User: A nanobody against Non-histone chromosomal protein 6 faces a largely helical surface where charged side chains mingle with greasy ones. How can it cover the greasy parts without stranding the charges?

Target: MPKAASGEKKSRRAAKDKNAPKRPLSAYMFFSKDYRERVKTENADATFGQIGKILGEMWRSMGDDQKAPYDKKAKEDKARYEREKNALKA

Starting nanobody: EVQLVESGGGLVQPGGSLRLSCAASGFTFSDHFMSWVRQAPGKGLEWIGRIYSSGITNYNPSLKSLVTISRDNSKNTLYLQMNSLRAEDTATYYCARTNFITLAFEYWGQGTTVTVSS

Co-folded model of the target and the binder:
Amino acid sequence: MPKAASGEKKSRRAAKDKNAPKRPLSAYMFFSKDYRERVKTENADATFGQIGKILGEMWRSMGDDQKAPYDKKAKEDKARYEREKNALKA
Amino acid sequence: EVQLVESGGGLVQPGGSLRLSCAASGFTFSDHFMSWVRQAPGKGLEWIGRIYSSGITNYNPSLKSLVTISRDNSKNTLYLQMNSLRAEDTATYYCARTNFITLAFEYWGQGTTVTVSS
Repeated sequence: MPKAASGEKKSRRAAKDKNAPKRPLSAYMFFSKDYRERVKTENADATFGQIGKILGEMWRSMGDDQKAPYDKKAKEDKARYEREKNALKA
Repeated sequence: EVQLVESGGGLVQPGGSLRLSCAASGFTFSDHFMSWVRQAPGKGLEWIGRIYSSGITNYNPSLKSLVTISRDNSKNTLYLQMNSLRAEDTATYYCARTNFITLAFEYWGQGTTVTVSS
């Protein structure tokens, strides 16, 4: 699982209102969205945590060519986030 | 070259137990999903179960109470423990490297034969 940047509990960070753009998804998150239901079906007895572990193992085993579409999606989503964030500064 | 070599088969009495081994070489064993499959004489293939890199297992429901799959990544070895064996468990047992996307069996061993007979 990728680490969330938003897990910090120490300060009342500057809260953005509900208009704030959604944070970008990682390549792994896009991959996970595509495969989660199939992995659940193929592993009917698995717990939620075990499904996550299986998805992580699949991702780690994928070659660069198999990861490339998800890397592209993540790059595009980061660009979307930066555009939306910058538009709010206007 | 990927190689999978099963061992530990033989003659066992009904009610007995047996542990099969599968020695893996030619690939990074700890990065791969593995399965056990068996084929009784004159029958089709029957999937026994799968073990993920982490040791998480998933079993054929009809065999779940009789078998345990484990792995020792430091020895590149896959294991199948079988208990309470019956005549219908007579089969050739294969280990297979399992594709992590399709779950198809990418490579097979030559098999080890288990005969359950008085």

Expert: We can compare each mutant with the baseline, the best design so far. All structures and outcomes here come from computational prediction, and real binding may differ. Numbering runs sequentially along each chain, without an antibody scheme.

User: What happens with I to L at position 56 and I to V at position 101?

Expert: These binder residues sit in CDR2 and CDR3, with unknown contacts because the starting design cannot be placed reliably on the target. The mutant is a poorer predicted binder. Its placement is also uncertain, and neither change can be singled out.

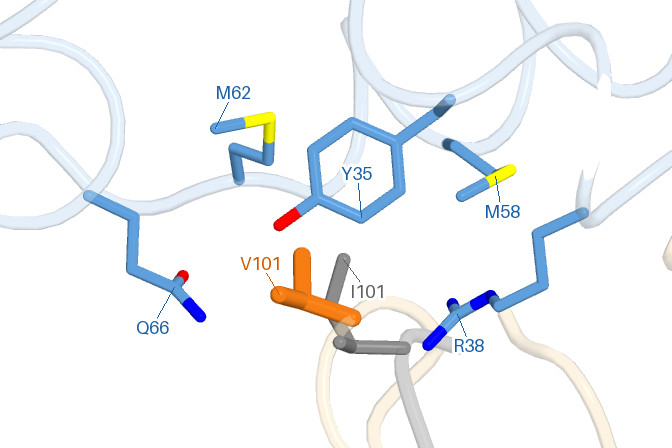
I to V at position 101 near target Y35, M58 and M62, with the old side chain gray, the new one orange and target residues blue. These views use one predicted model apiece and draw its polar contacts as dashes; the description keeps to bonds found in a majority of the models.

User: And D to K at position 31 with I to L at position 56?

Expert: The binder's D31, in CDR1, has no known partner either. Computed binding stays about level. There is still no dependable pose to interpret, and the starting design remains the baseline.

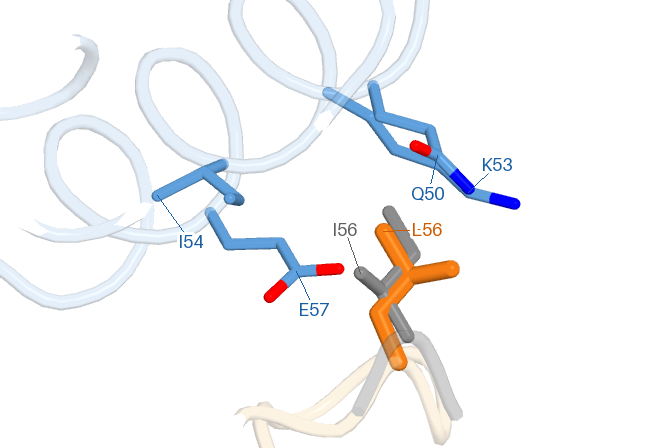
I to L at position 56, with target Q50, K53, I54 and E57.

User: What about S to V at position 53?

Expert: This CDR2 serine has no assignable contacts. The mutant is a better predicted binder and becomes the baseline. It settles into a defined pose, with V53 resting against target E57 and hydrogen bonding to it through the backbone. Valine branches close to the main chain, which may steady the loop.

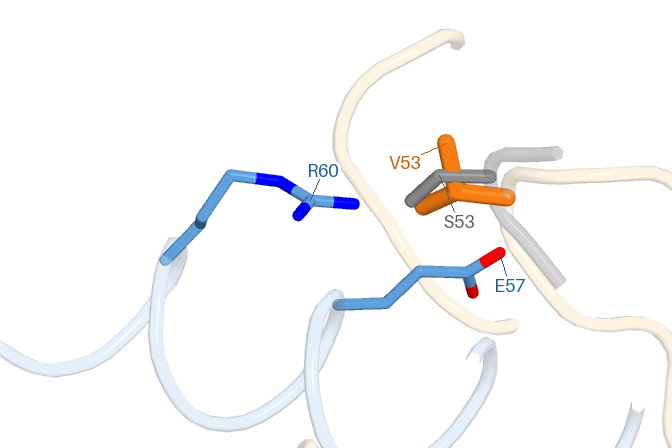
S to V at position 53, with target E57 and R60.

User: How does Y to F at position 52 fare?

Expert: Y52, in CDR2, hydrogen bonds to target N43 and lies against both N43 and I54. Computed binding goes down sharply, and the pose becomes uncertain. Phenylalanine lacks only the hydroxyl, which suggests that the bond to N43 helps anchor the loop.

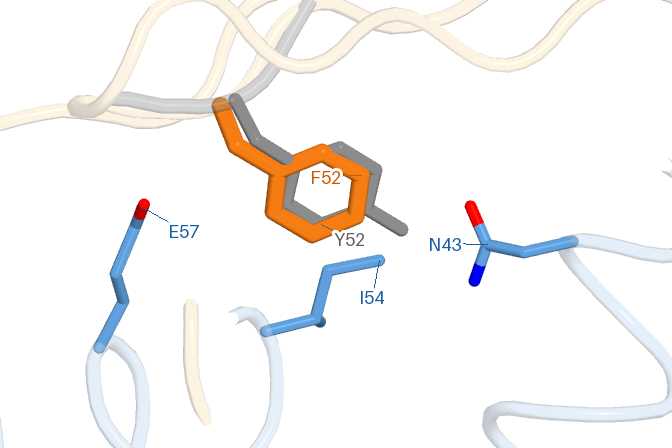
Y to F at position 52, with target N43, I54 and E57.

User: And S to D at position 54?

Expert: S54, also in CDR2, touches target K53 and hydrogen bonds to E57 through both backbone and side chain. This mutant is expected to be a much weaker binder. No reliable pose emerges, but a carboxylate placed beside E57 would probably be repelled.

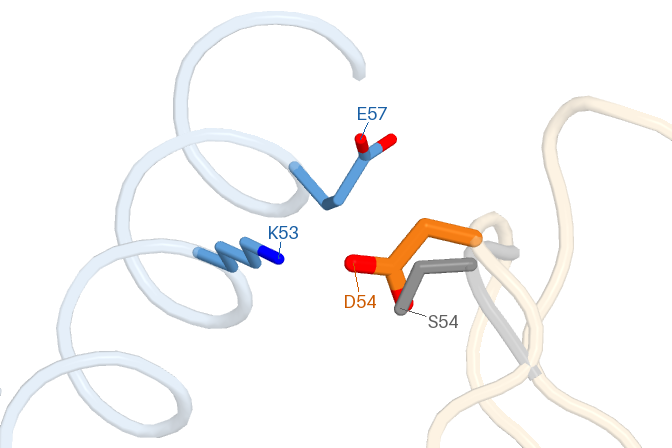
S to D at position 54, with target K53 and E57.

User: What does F to P at position 100 do?

Expert: F100, in CDR3, leans on target M58, S61 and M62. Computed binding goes up greatly, so P100 joins V53 in the baseline. Proline keeps only the S61 contact, while the binder's neighboring I101 now reaches M58. The smaller, rigid ring may shape the loop so that I101 fits more closely.

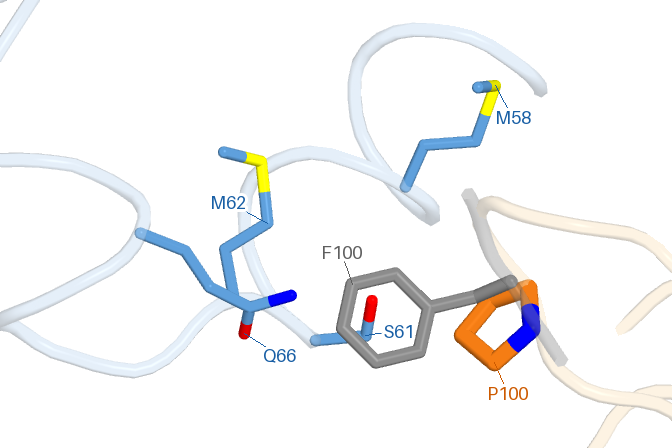
F to P at position 100, with target M58, S61, M62 and Q66.

User: What about Y to L at position 52 with N to L at position 58?

Expert: The binder's Y52 engages target N43 and I54, while its CDR2 neighbor N58 touches N43 and hydrogen bonds to the backbone of target E42. The result is a far poorer predicted binder, with no trustworthy placement. Leucine side chains cannot hydrogen bond, so lost polar links are a plausible cause, though the two effects cannot be separated.

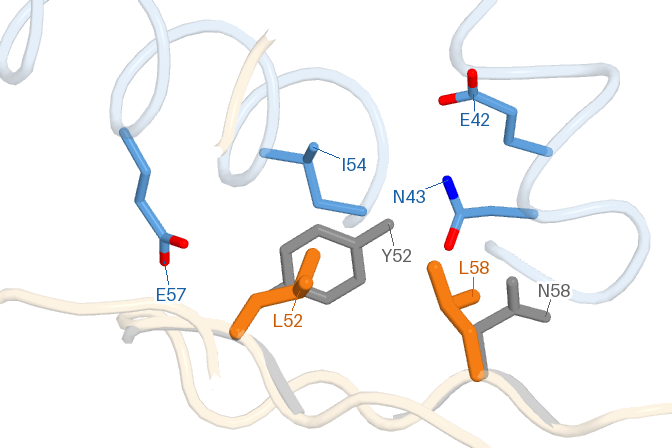
Y to L at position 52 and N to L at position 58, laid onto the earlier design's pose, with target E42, N43 and I54.

User: And Y to I at position 52 alone?

Expert: Again the tyrosine starts out bonded to target N43 and resting on I54. Computed binding goes down. Isoleucine contacts target I54 and E57 but loses N43, and the binder's R50 gains a hydrogen bond to the backbone of target E42. These contacts apparently cannot replace a ring carrying a hydroxyl.

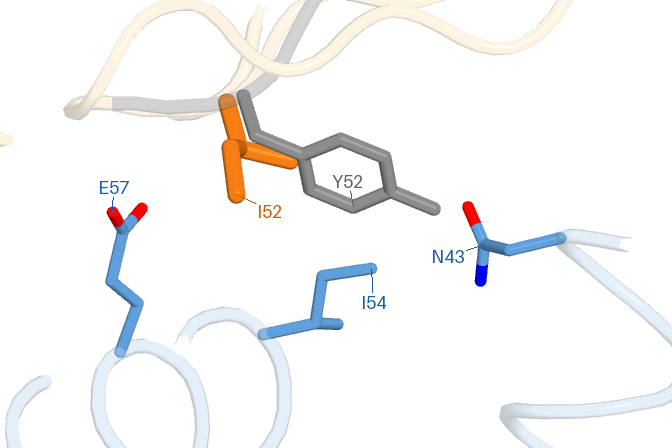
Y to I at position 52, with target N43, I54 and E57.

User: What happens with V to S at position 53 in this baseline?

Expert: V53 lies against target E57 and bonds to it through the backbone. With serine restored, the design is expected to be a much weaker binder. Both contacts persist, so they do not explain the drop. A more flexible loop is one possibility.

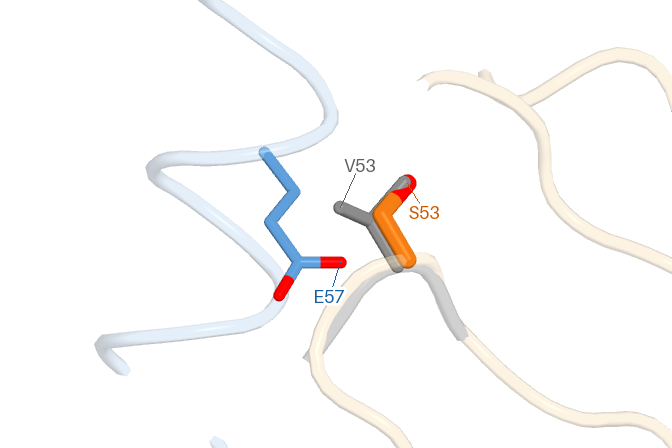
V to S at position 53, with target E57.

User: How about F to W at position 33 with L to G at position 103?

Expert: F33, in CDR1, sits against target E57 and M58, while L103, in CDR3, only grazes target R38 and E42. The mutant is a better predicted binder, and both changes enter the baseline.

W33 keeps the old contacts, reaches target I54 and hydrogen bonds to E57. G103 has no lasting partner, but the binder's P100 gains contact with M58 and a backbone hydrogen bond to R38. Tryptophan's broad ring and NH donor seem suited to a greasy patch beside an acid, while glycine may let CDR3 settle. Either change, or both, could be responsible.

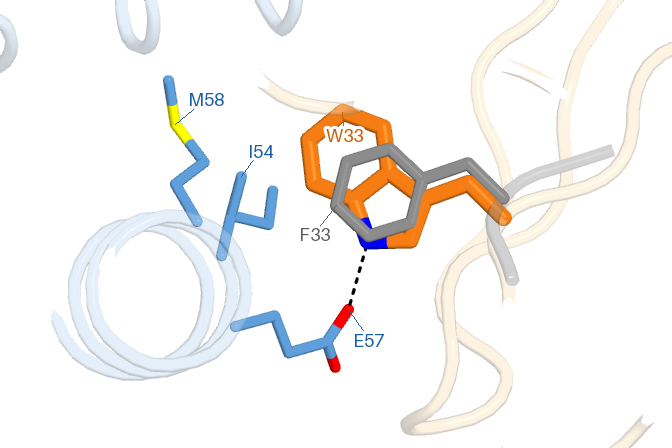
F to W at position 33, with target I54, E57 and M58.

User: What does V to Y at position 53 do?

Expert: Valine still has its packing and backbone bond with target E57. Computed binding goes down steeply. Tyrosine makes the same contacts, leaving the cause unclear, though its large ring may suit this loop less well than a compact, branched side chain.

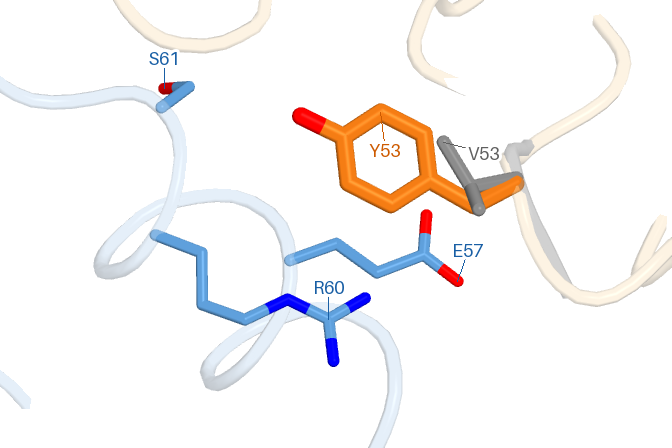
V to Y at position 53, with target E57, R60 and S61.

User: And D to R at position 31?

Expert: The binder's D31 makes no persistent contact with the target. Predicted binding is essentially unchanged, so the baseline keeps aspartate. Arginine finds no partner either, which probably explains why reversing the charge matters so little.

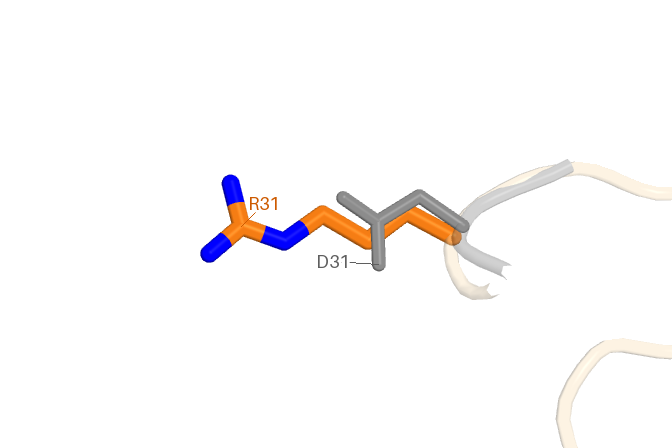
D to R at position 31, with no target residue close enough to draw.

User: What about V to I at position 53?

Expert: V53 meets only target E57. The mutant is expected to bind about as well, and valine stays. Isoleucine preserves the packing and the backbone bond. Like valine, and unlike serine or tyrosine, it branches at the beta carbon, supporting the idea that this shape matters.

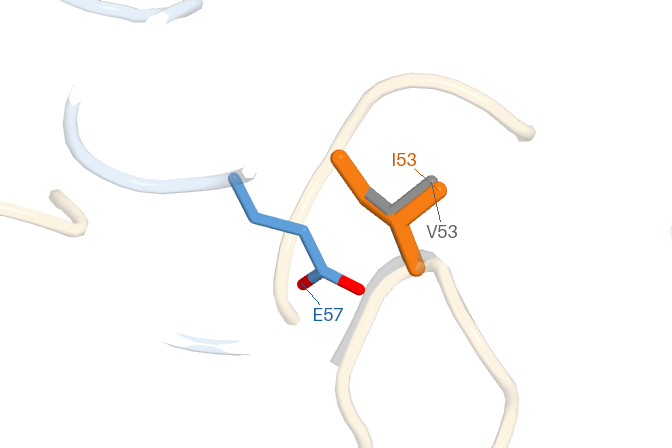
V to I at position 53, with target E57.

User: How does S to A at position 54 fare?

Expert: S54 hydrogen bonds to target E57 through its hydroxyl and its backbone. Computed binding holds roughly steady, and serine is retained. Alanine keeps only the backbone bond, so the hydroxyl looks dispensable. Aspartate's penalty here therefore more likely reflects its charge or size.

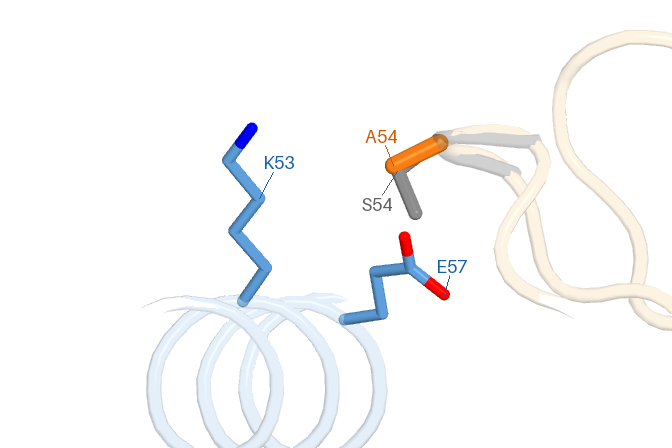
S to A at position 54, with target K53 and E57.

User: And R to L at position 50 with I to Q at position 101?

Expert: R50, in CDR2, just brushes target E42. The binder's I101 nestles against target Y35, M58 and M62, with a backbone hydrogen bond to R38. This mutant is a poorer predicted binder.

L50 has no stable contact. Q101 keeps R38 and M62 and hydrogen bonds to target S61 and the M58 backbone, but its packing against Y35 and M58 is gone. The binder's P100 also loses its bond to R38. New polar bonds may not repay the lost hydrophobic contact, although the change at position 50 could contribute.

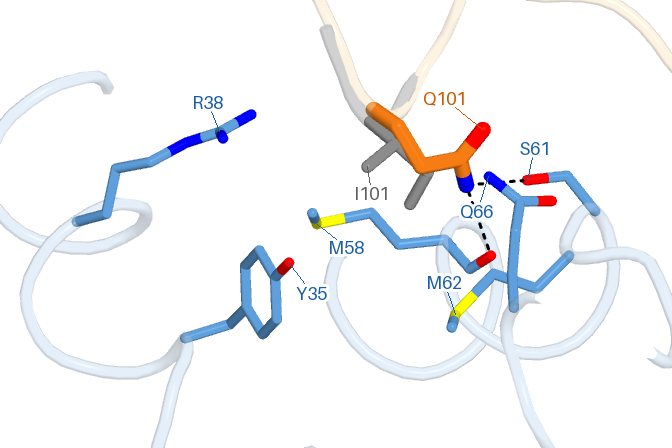
I to Q at position 101, with target Y35, R38, M58, S61 and M62.

User: What about V to R at position 53 with I to S at position 101?

Expert: V53 rests on target E57, while I101 covers the target's Y35, M58 and M62 and bonds to R38. Computed binding goes down a long way. R53 keeps the E57 contacts but brings positive charge close to target R60. S101 makes only a hydrogen bond to target Q66, and the binder's P100 loses R38 and M58. Repulsion and lost packing could both play a part.

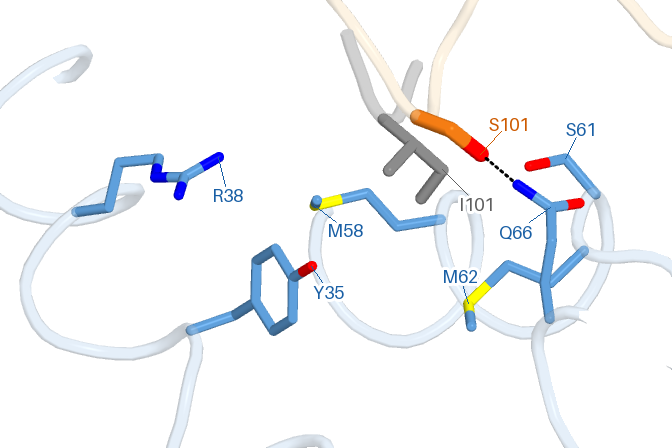
I to S at position 101, with target Y35, M58, M62 and Q66.

User: And Y to P at position 52 with I to R at position 101?

Expert: Y52 holds target N43 and I54, and I101 occupies that same hydrophobic patch. The mutant is expected to be a far weaker binder and cannot be placed with confidence. Proline removes the ring and hydroxyl of tyrosine, while arginine would bring charge to a greasy surface near target R38. Either might disrupt the interface.

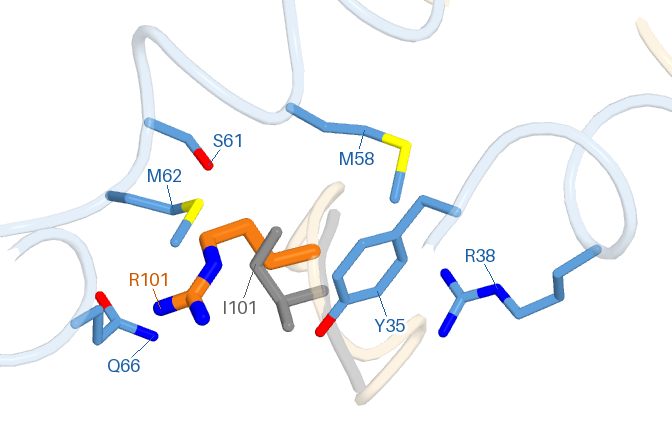
I to R at position 101, laid onto the earlier design's pose, with target Y35, R38, M58 and M62.

User: Which design ranks highest overall?

Expert: It combines S to V at position 53, F to P at position 100, F to W at position 33 and L to G at position 103. It is a far better predicted binder than the start, with a confidently modelled interface.

Its sequence: EVQLVESGGGLVQPGGSLRLSCAASGFTFSDHWMSWVRQAPGKGLEWIGRIYVSGITNYNPSLKSLVTISRDNSKNTLYLQMNSLRAEDTATYYCARTNPITGAFEYWGQGTTVTVSS

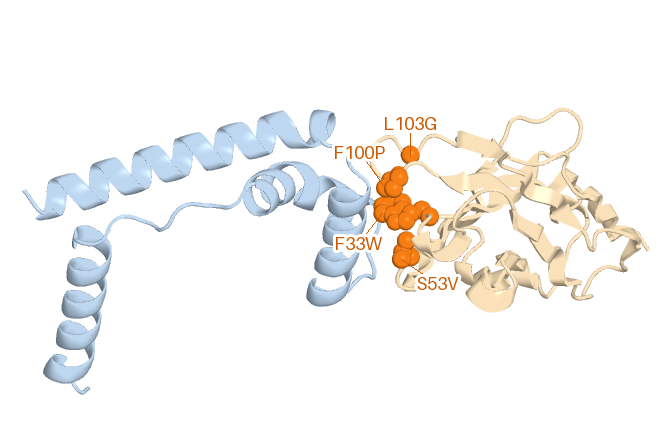
The whole final complex, with the target pale blue, the binder pale orange and side chains that differ from the start as orange spheres.

User: So what does this target want from a binder?

Expert: The predictions favor hydrophobic packing edged with hydrogen bonds. In CDR3, that means proline at 100 and a greasy isoleucine at 101 over target Y35, M58 and M62, with both backbones bonding to R38. In CDR1, tryptophan at 33 spans target I54, E57 and M58, though its benefit is seen only together with glycine at 103.

In CDR2, they favor tyrosine at 52 for target N43, then valine or isoleucine at 53 and a small, neutral residue at 54 for E57. The binder's I56 covers target Q50, K53 and I54, its N58 bonds to the E42 backbone, and its framework K64 forms a salt bridge with target D45, although no mutant isolates these roles.

Binder position 31 appears to tolerate either charge. The predictions argue against replacing Y52, putting an acid at 54, or using serine or tyrosine at 53. On the less direct evidence of paired changes, they also disfavor arginine at 53 and polar or charged side chains at 101.